The target is a WH1 domain-containing protein from Euteleostomi.

Target sequence: LSNSESSICQVRATVMVYDDTNKRWVPVGSDSPAFSRIQIYHNPATNTYRVVGRKMQADQQVVINCPIIKGMKYNQATPNFHQWRDARQVWGLNFGSKDDAALFAKSMMHALEAVSQGSI

Starting nanobody sequence: QVQLVESGGGMVQPGGSLRLSCAASGFTFSTAHLSWVRRAPGKGPEWVSTIMNGGIFTYYADSVKGRFTISRDNAKNTLYLQMNSLKPEDTALYYCARLRIGDDGKLTIDHWGQGTQVTVSS

Structure prediction before any mutation:
């Protein structure tokens, strides 16, 4: 990640995508339940935000890199599971704790408000 | 103090069913990720099933998929394992376990119960 971006939150969650064919959520980056480090990065030069998640295992594989764009709807489906869609996928995060879920939701709402106001 | 107390084991014929319970105390149950683990005679521990803190996400070992169902009742601080179509190879001491997120992001057992014996034989 570049020196031009800063993290505005760091939480732990299992990253999921919705398999519409089989009508079920599937984890990204692992066949077993595992948690990733999830951050929201802010680029102050462009006032843009993105969700980046990396496996906590040694390879630190990127499991999500999702821009936060104007008009994105963030759904807090349960206290511990939140979801949204982009052009390709429906993303889900199953948080390790509800404190992490609340922090991430607050940071996501901040980012969504900022990108909505910055677009004329 | 964390306590996990399993019950519901017993003897059953092949094809039978049992429901295991695990009564939990000493921690906030609703925030915990939980597993069933079994130990068959002469073997090491075998992971059976995991249920995540919200109750929505469940995982099963291939050997039990379609036959066993993990569930939780957060109001009663109780974890369950419904075991159907039991086979002799399901004979084991079944443990309830509480999990934490390890440094590698994988769920790691931090507390065990005493176990409840399940015996499947004619």
């Amino acid at each position: 990640l570049s020196n031009s971006e800063s993290s505005i939150c760091q939480v732990r969650a299992t990253v999921m995508v919705y398999d519409d064919t089989n009508k079920r959520w599937v984890p990204v980056g692992s066949d077993s339940p595992a948690f990733s480090r999830i951050q929201i990065y802010h680029n102050p030069a462009t006032n843009t935000y993105r969700v980046v998640g990396r496996k906590m295992q040694a390879d630190q594989q990127v499991v999500i890199n999702c821009p936060i764009i104007k008009g994105m709807k963030y759904n807090q489906a349960t206290p511990n599971f939140h979801q949204w869609r982009d052009a390709r996928q429906v993303w889900g995060l199953n948080f390790g704790s509800k404190d992490d879920a609340a922090l991430f939701a607050k940071s996501m709402m901040h980012a969504l408000e900022a990108v909505s106001q910055g677009s004329i | 103090q964390v306590q996990l107390v399993e019950s519901g084991g017993g003897m059953v014929q092949p094809g039978g069913s049992l429901r295991l319970s695990c009564a939990a105390s000493g921690f906030t149950f609703s925030t915990a990720h939980l597993s069933w683990v079994r130990r068959a005679p002469g073997k090491g521990p075998e992971w059976v099933s995991t249920i995540m803190n919200g109750g929505i996400f469940t995982y099963y070992a291939d050997s039990v998929k379609g036959r066993f169902t993990i569930s939780r009742d957060n109001a009663k601080n109780t974890l369950y394992l419904q075991m159907n179509s039991l086979k002799p190879e399901d004979t084991a001491l079944y443990y309830c376990a509480r999990l934490r997120i390890g440094d590698d992001g994988k769920l790691t057992i931090d507390h065990w119960g005493q176990g409840t014996q399940v015996t499947v034989s004619s």

All structures and outcomes described here are computed predictions, and none comes from an experiment.

## Trial 1: L107P

The edit L107P, in the binder's CDR3, is expected to reduce affinity sharply relative to the starting design. Leu107 rests against Pro33 and Phe35 of the target, whereas the proline variant has no reliably predicted binding mode. Proline shortens the side chain's reach and constrains the backbone, and either effect could spoil this hydrophobic contact.

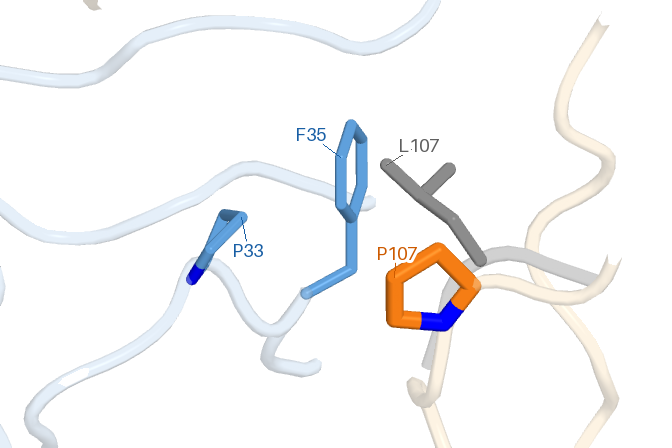
L107P is shown beside target Pro33 and Phe35, with the old side chain in gray, the new one in orange and target residues in blue. Dashes in these pictures mark polar contacts in a single prediction; the text goes by what most predictions agree on, which may be fewer bonds.

## Trial 2: I101W

Also in CDR3, I101W is far inferior by the score. Ile101 lies against target Arg12 and Phe35, and with tryptophan in its place the modelled complex becomes uncertain. The indole is probably too bulky for a space that suits a compact, branched side chain.

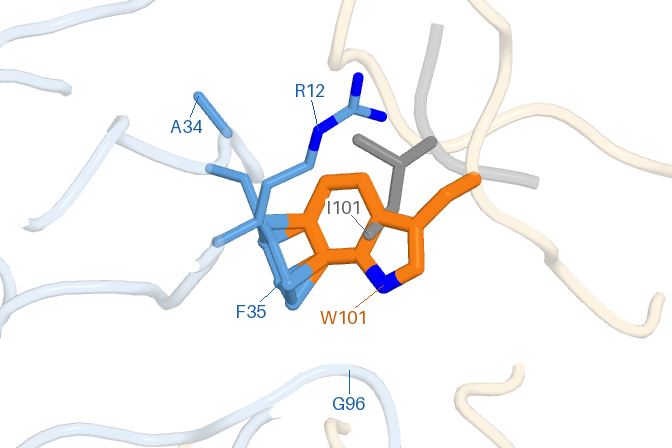
I101W is shown with target Arg12, Ala34, Phe35 and Gly96.

## Trial 3: M52W

Predicted binding is reduced by M52W, in CDR2. Met52 contacts target Phe35, while tryptophan gives up that partner for Thr14, Pro33 and Asn94. Touching more of the target does not ensure a better fit, and the rigid ring may sit awkwardly where methionine can adapt.

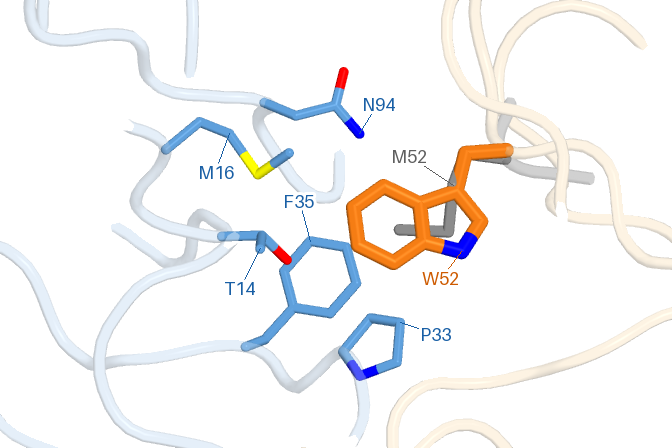
M52W appears among target Thr14, Met16, Pro33, Phe35 and Asn94.

## Trial 4: M52G

M52G removes the same side chain altogether and is expected to hurt severely. Nothing remains of the group that meets target Phe35, and the binder can no longer be placed with confidence. Together with the tryptophan result, this suggests that position 52 needs nonpolar bulk in moderation.

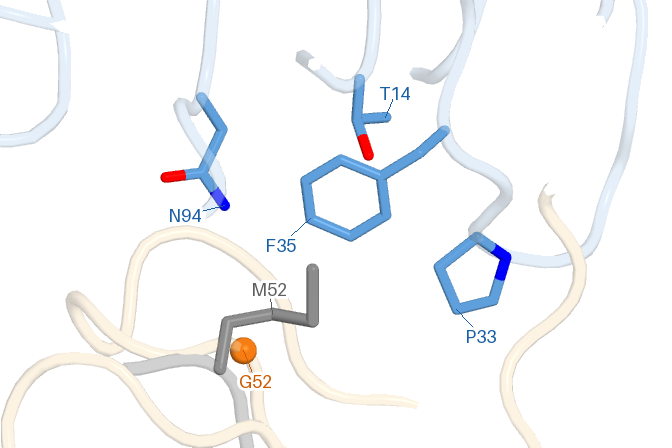
M52G is shown with target Thr14, Pro33, Phe35 and Asn94.

## Trial 5: D103I

With D103I, in CDR3, predicted binding is greatly reduced, so the starting design remains the current lead. Asp103 only grazes target Met56, yet the isoleucine variant yields no dependable complex. So faint a contact does not explain the loss, although aspartate may support a loop shape that a β-branched residue disfavors.

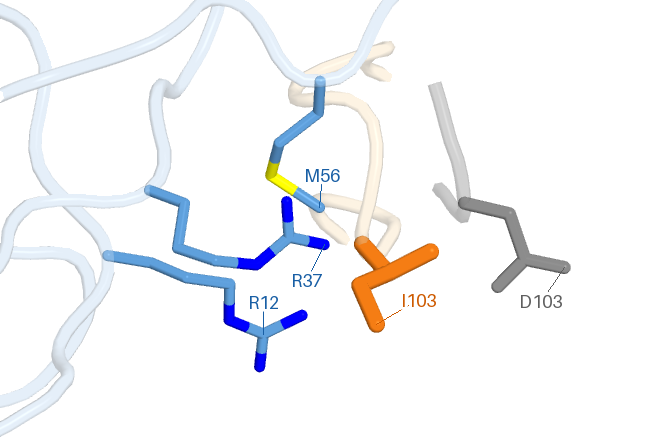
The D103I variant is laid onto the earlier design's pose, near target Arg12, Arg37 and Met56.

## Trial 6: M52L

The CDR2 edit M52L is expected to enhance affinity, and this variant becomes the current lead. Where methionine leans on target Phe35, leucine only brushes Thr14, Pro33 and Asn94, but its neighbors gain contacts. Binder Thr50 meets target Pro33, binder Tyr59 meets target Asp31, and binder Asn53 forms a hydrogen bond to target Asn94. Binder Ile56 meanwhile loses target Thr78.

Leucine keeps roughly the volume of methionine in a branched shape, which may let the surrounding loop settle more favorably.

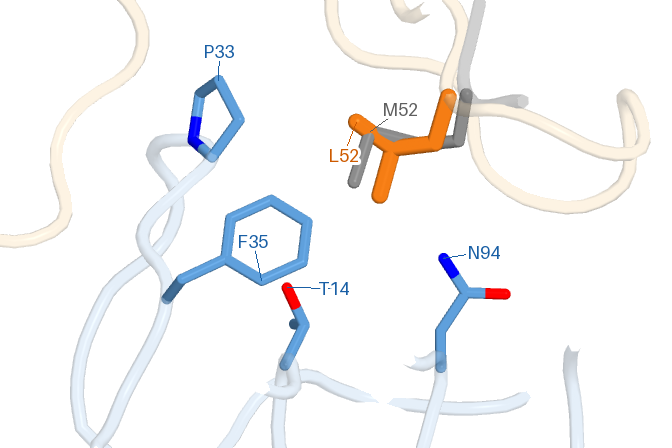
M52L appears beside target Thr14, Pro33, Phe35 and Asn94.

## Trial 7: L107F

Made on the current lead, which now carries Leu52, the CDR3 edit L107F is expected to hurt badly. Leucine's fit against target Pro33 and Phe35 gives way to an uncertain binding arrangement. An aromatic ring can in principle stack on either partner, so the likely obstacle is its size or flat shape.

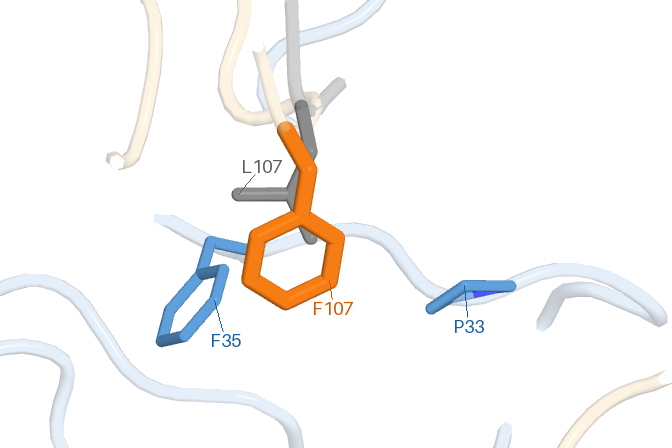
L107F is shown with target Pro33 and Phe35.

## Trial 8: L107G

L107G is much inferior to the current lead by the score. Glycine has no side chain to offer target Pro33 and Phe35, and no trustworthy pose emerges. With proline, phenylalanine and glycine all faring poorly, this site appears to favor the particular size and shape of leucine.

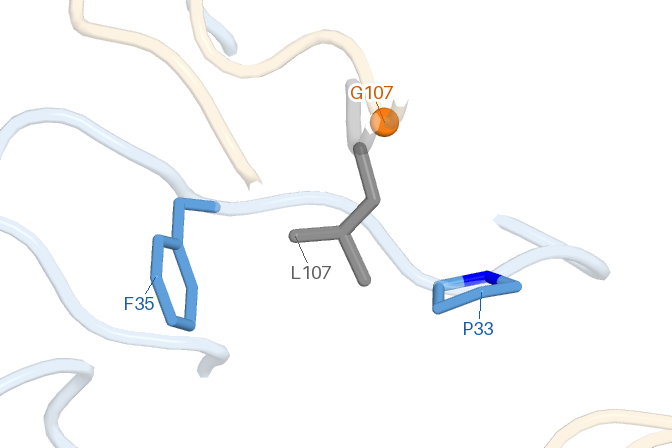
L107G is shown with target Pro33 and Phe35.

## Trial 9: F57V

Predicted binding is greatly improved by F57V, in CDR2, which joins M52L in the current lead. Phe57 contacts target Met16, Trp25, Phe81 and Asn94, and valine retains all but Trp25. Elsewhere, binder Trp47, Leu52 and Tyr59 come to rest against target Pro33, Asn94 and Pro27, respectively.

A plausible reading is that the phenyl ring props the surfaces apart. Valine still suits the largely hydrophobic patch and may let the rest of the binder draw closer.

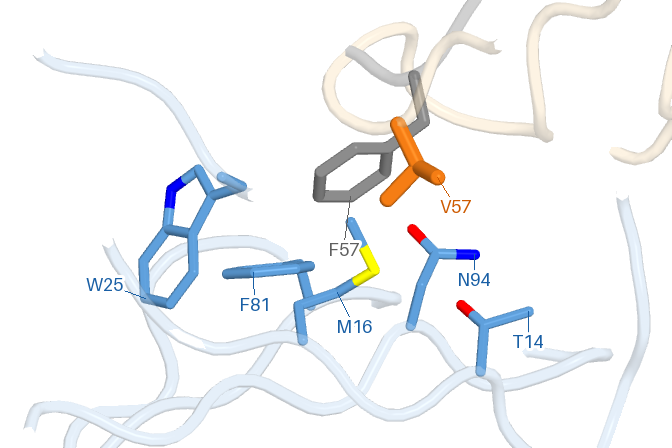
F57V appears among target Thr14, Met16, Trp25, Phe81 and Asn94.

## Trial 10: T31D

In CDR1, T31D is expected to help and is carried forward. Binder Thr31 has no consistent partner, whereas aspartate forms a salt bridge with Lys98, in a helix of the target. Binder Ile101 also gains a contact with target Gly96. The benefit probably comes from bringing an idle position into the interface, though this trial cannot separate charge from shape.

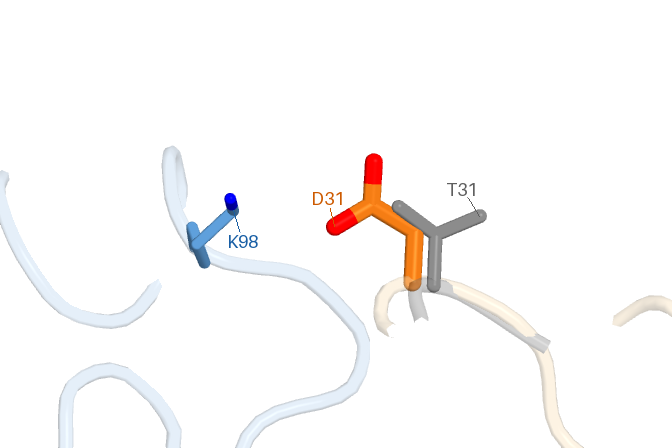
T31D is shown with target Lys98.

## Trial 11: N53Q

N53Q lengthens a CDR2 side chain by one methylene and is expected to reduce affinity substantially. Asn53 makes hydrogen bonds to target Asn80 and Asn94 and to the backbone of Phe95. Glutamine still touches Asn80, but its only hydrogen bonding is a backbone-mediated link to Asn94. Such bonds depend closely on distance and angle, so the longer side chain likely carries the same amide out of register.

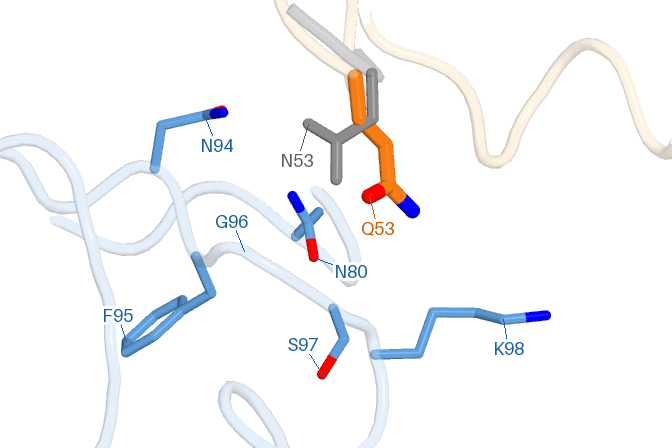
N53Q appears with target Asn80, Asn94, Phe95, Gly96, Ser97 and Lys98.

## Trial 12: G54S

The neighboring CDR2 edit G54S is superior by the score and enters the current lead. Gly54 makes no lasting contact, while serine adds a hydrogen bond to target Asn94.

The CDR1 contacts change as well. Binder Ser30 gains a backbone hydrogen bond to target Asn80. Binder Asp31 now lies against target Ser97 and trades its salt bridge with target Lys98 for a hydrogen bond to that residue's backbone. The extended polar network appears to outweigh the lost ion pair.

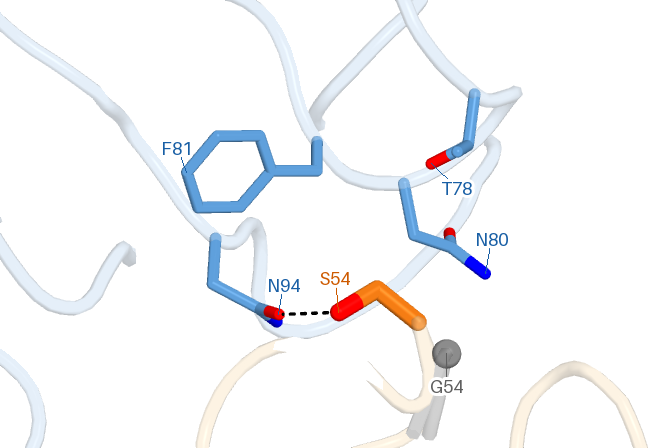
G54S is shown with target Thr78, Asn80, Phe81 and Asn94.

## Trial 13: S54F

At the same position, S54F is expected to hurt greatly, and serine stays. Phenylalanine reaches target Thr78 and Phe81 but forfeits the hydrogen bond to Asn94. The contacts just gained by binder Ser30 and Asp31 disappear too. Added nonpolar surface seems a poor exchange for that network, and the ring's bulk may displace the nearby loop.

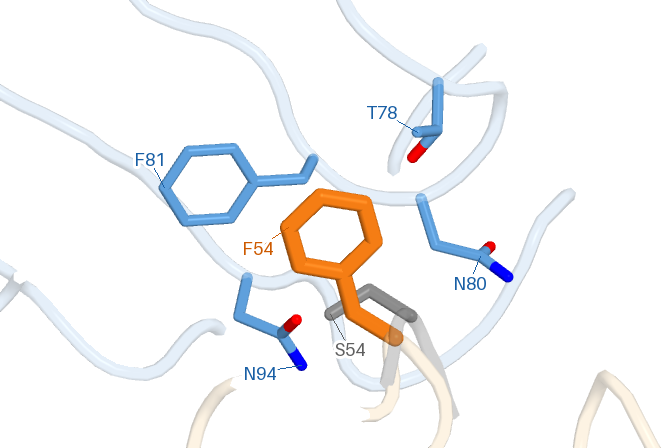
S54F is shown with target Thr78, Asn80, Phe81 and Asn94.

## Trial 14: G102S

Predicted binding is essentially unchanged by G102S, in CDR3, and the edit is not kept. Glycine and serine alike only skim target Met56, so the added hydroxyl appears to find neither a partner nor an obstacle.

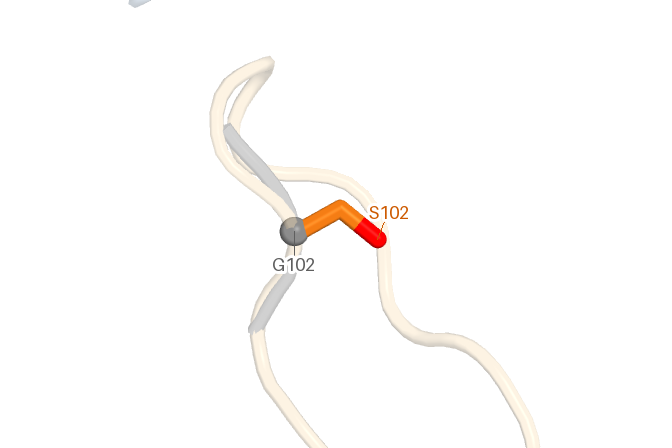
G102S is shown with no target residue close enough to be drawn.

## Trial 15: D31N

The CDR1 edit D31N is about level by the score, and the current lead keeps aspartate. Asparagine no longer presses against target Lys98, but it preserves the hydrogen bond to that residue's backbone and the contact with target Ser97. In this background, where the salt bridge is already absent, the negative charge seems dispensable.

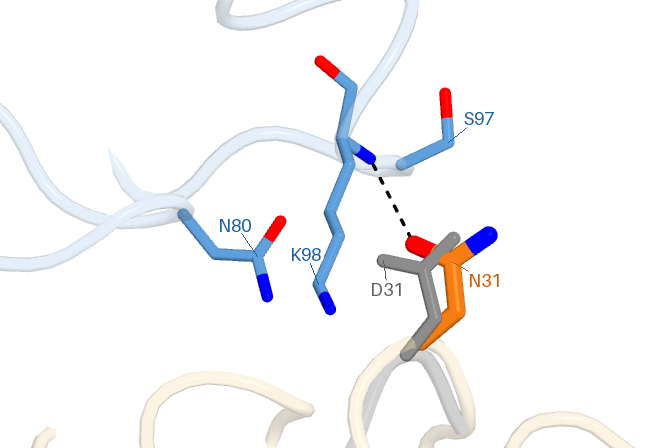
D31N appears beside target Asn80, Ser97 and Lys98.

## The resulting design

The best design overall carries T31D, M52L, G54S and F57V. It is far superior to the start by the score, and its interface is predicted with confidence.

Final sequence: QVQLVESGGGMVQPGGSLRLSCAASGFTFSDAHLSWVRRAPGKGPEWVSTILNSGIVTYYADSVKGRFTISRDNAKNTLYLQMNSLKPEDTALYYCARLRIGDDGKLTIDHWGQGTQVTVSS

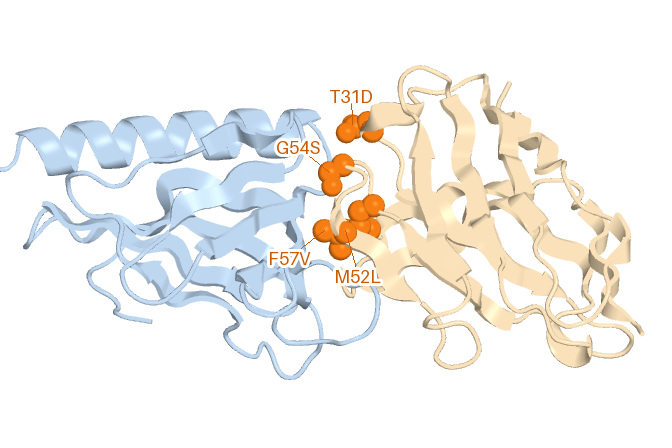
The whole final complex is shown with the target in pale blue, the binder in pale orange and the side chains that differ from the start as orange spheres.

## What the target favors

The predictions favor aliphatic side chains of moderate size around the target loop bearing Pro33 and Phe35. Binder Leu52, Ile101 and Leu107 all meet Phe35, and binder Gly105 pairs with its backbone. Binder His33, Trp47, Thr50 and Tyr59 also contact this loop, though, like Gly105, they are untested. Against target Met16 and Phe81, the compact valine is strongly preferred to phenylalanine at binder position 57.

Around target Asn80 and Asn94, the predictions favor short hydrogen-bonding side chains, namely asparagine at binder position 53 and serine at 54. Near target Ser97 and Lys98, either aspartate or asparagine serves at binder position 31.

The binder changes they disfavor are aromatic rings at 52, 54, 57, 101 or 107, glycine at 52 or 107, proline at 107, a longer amide at 53, and isoleucine in place of Asp103.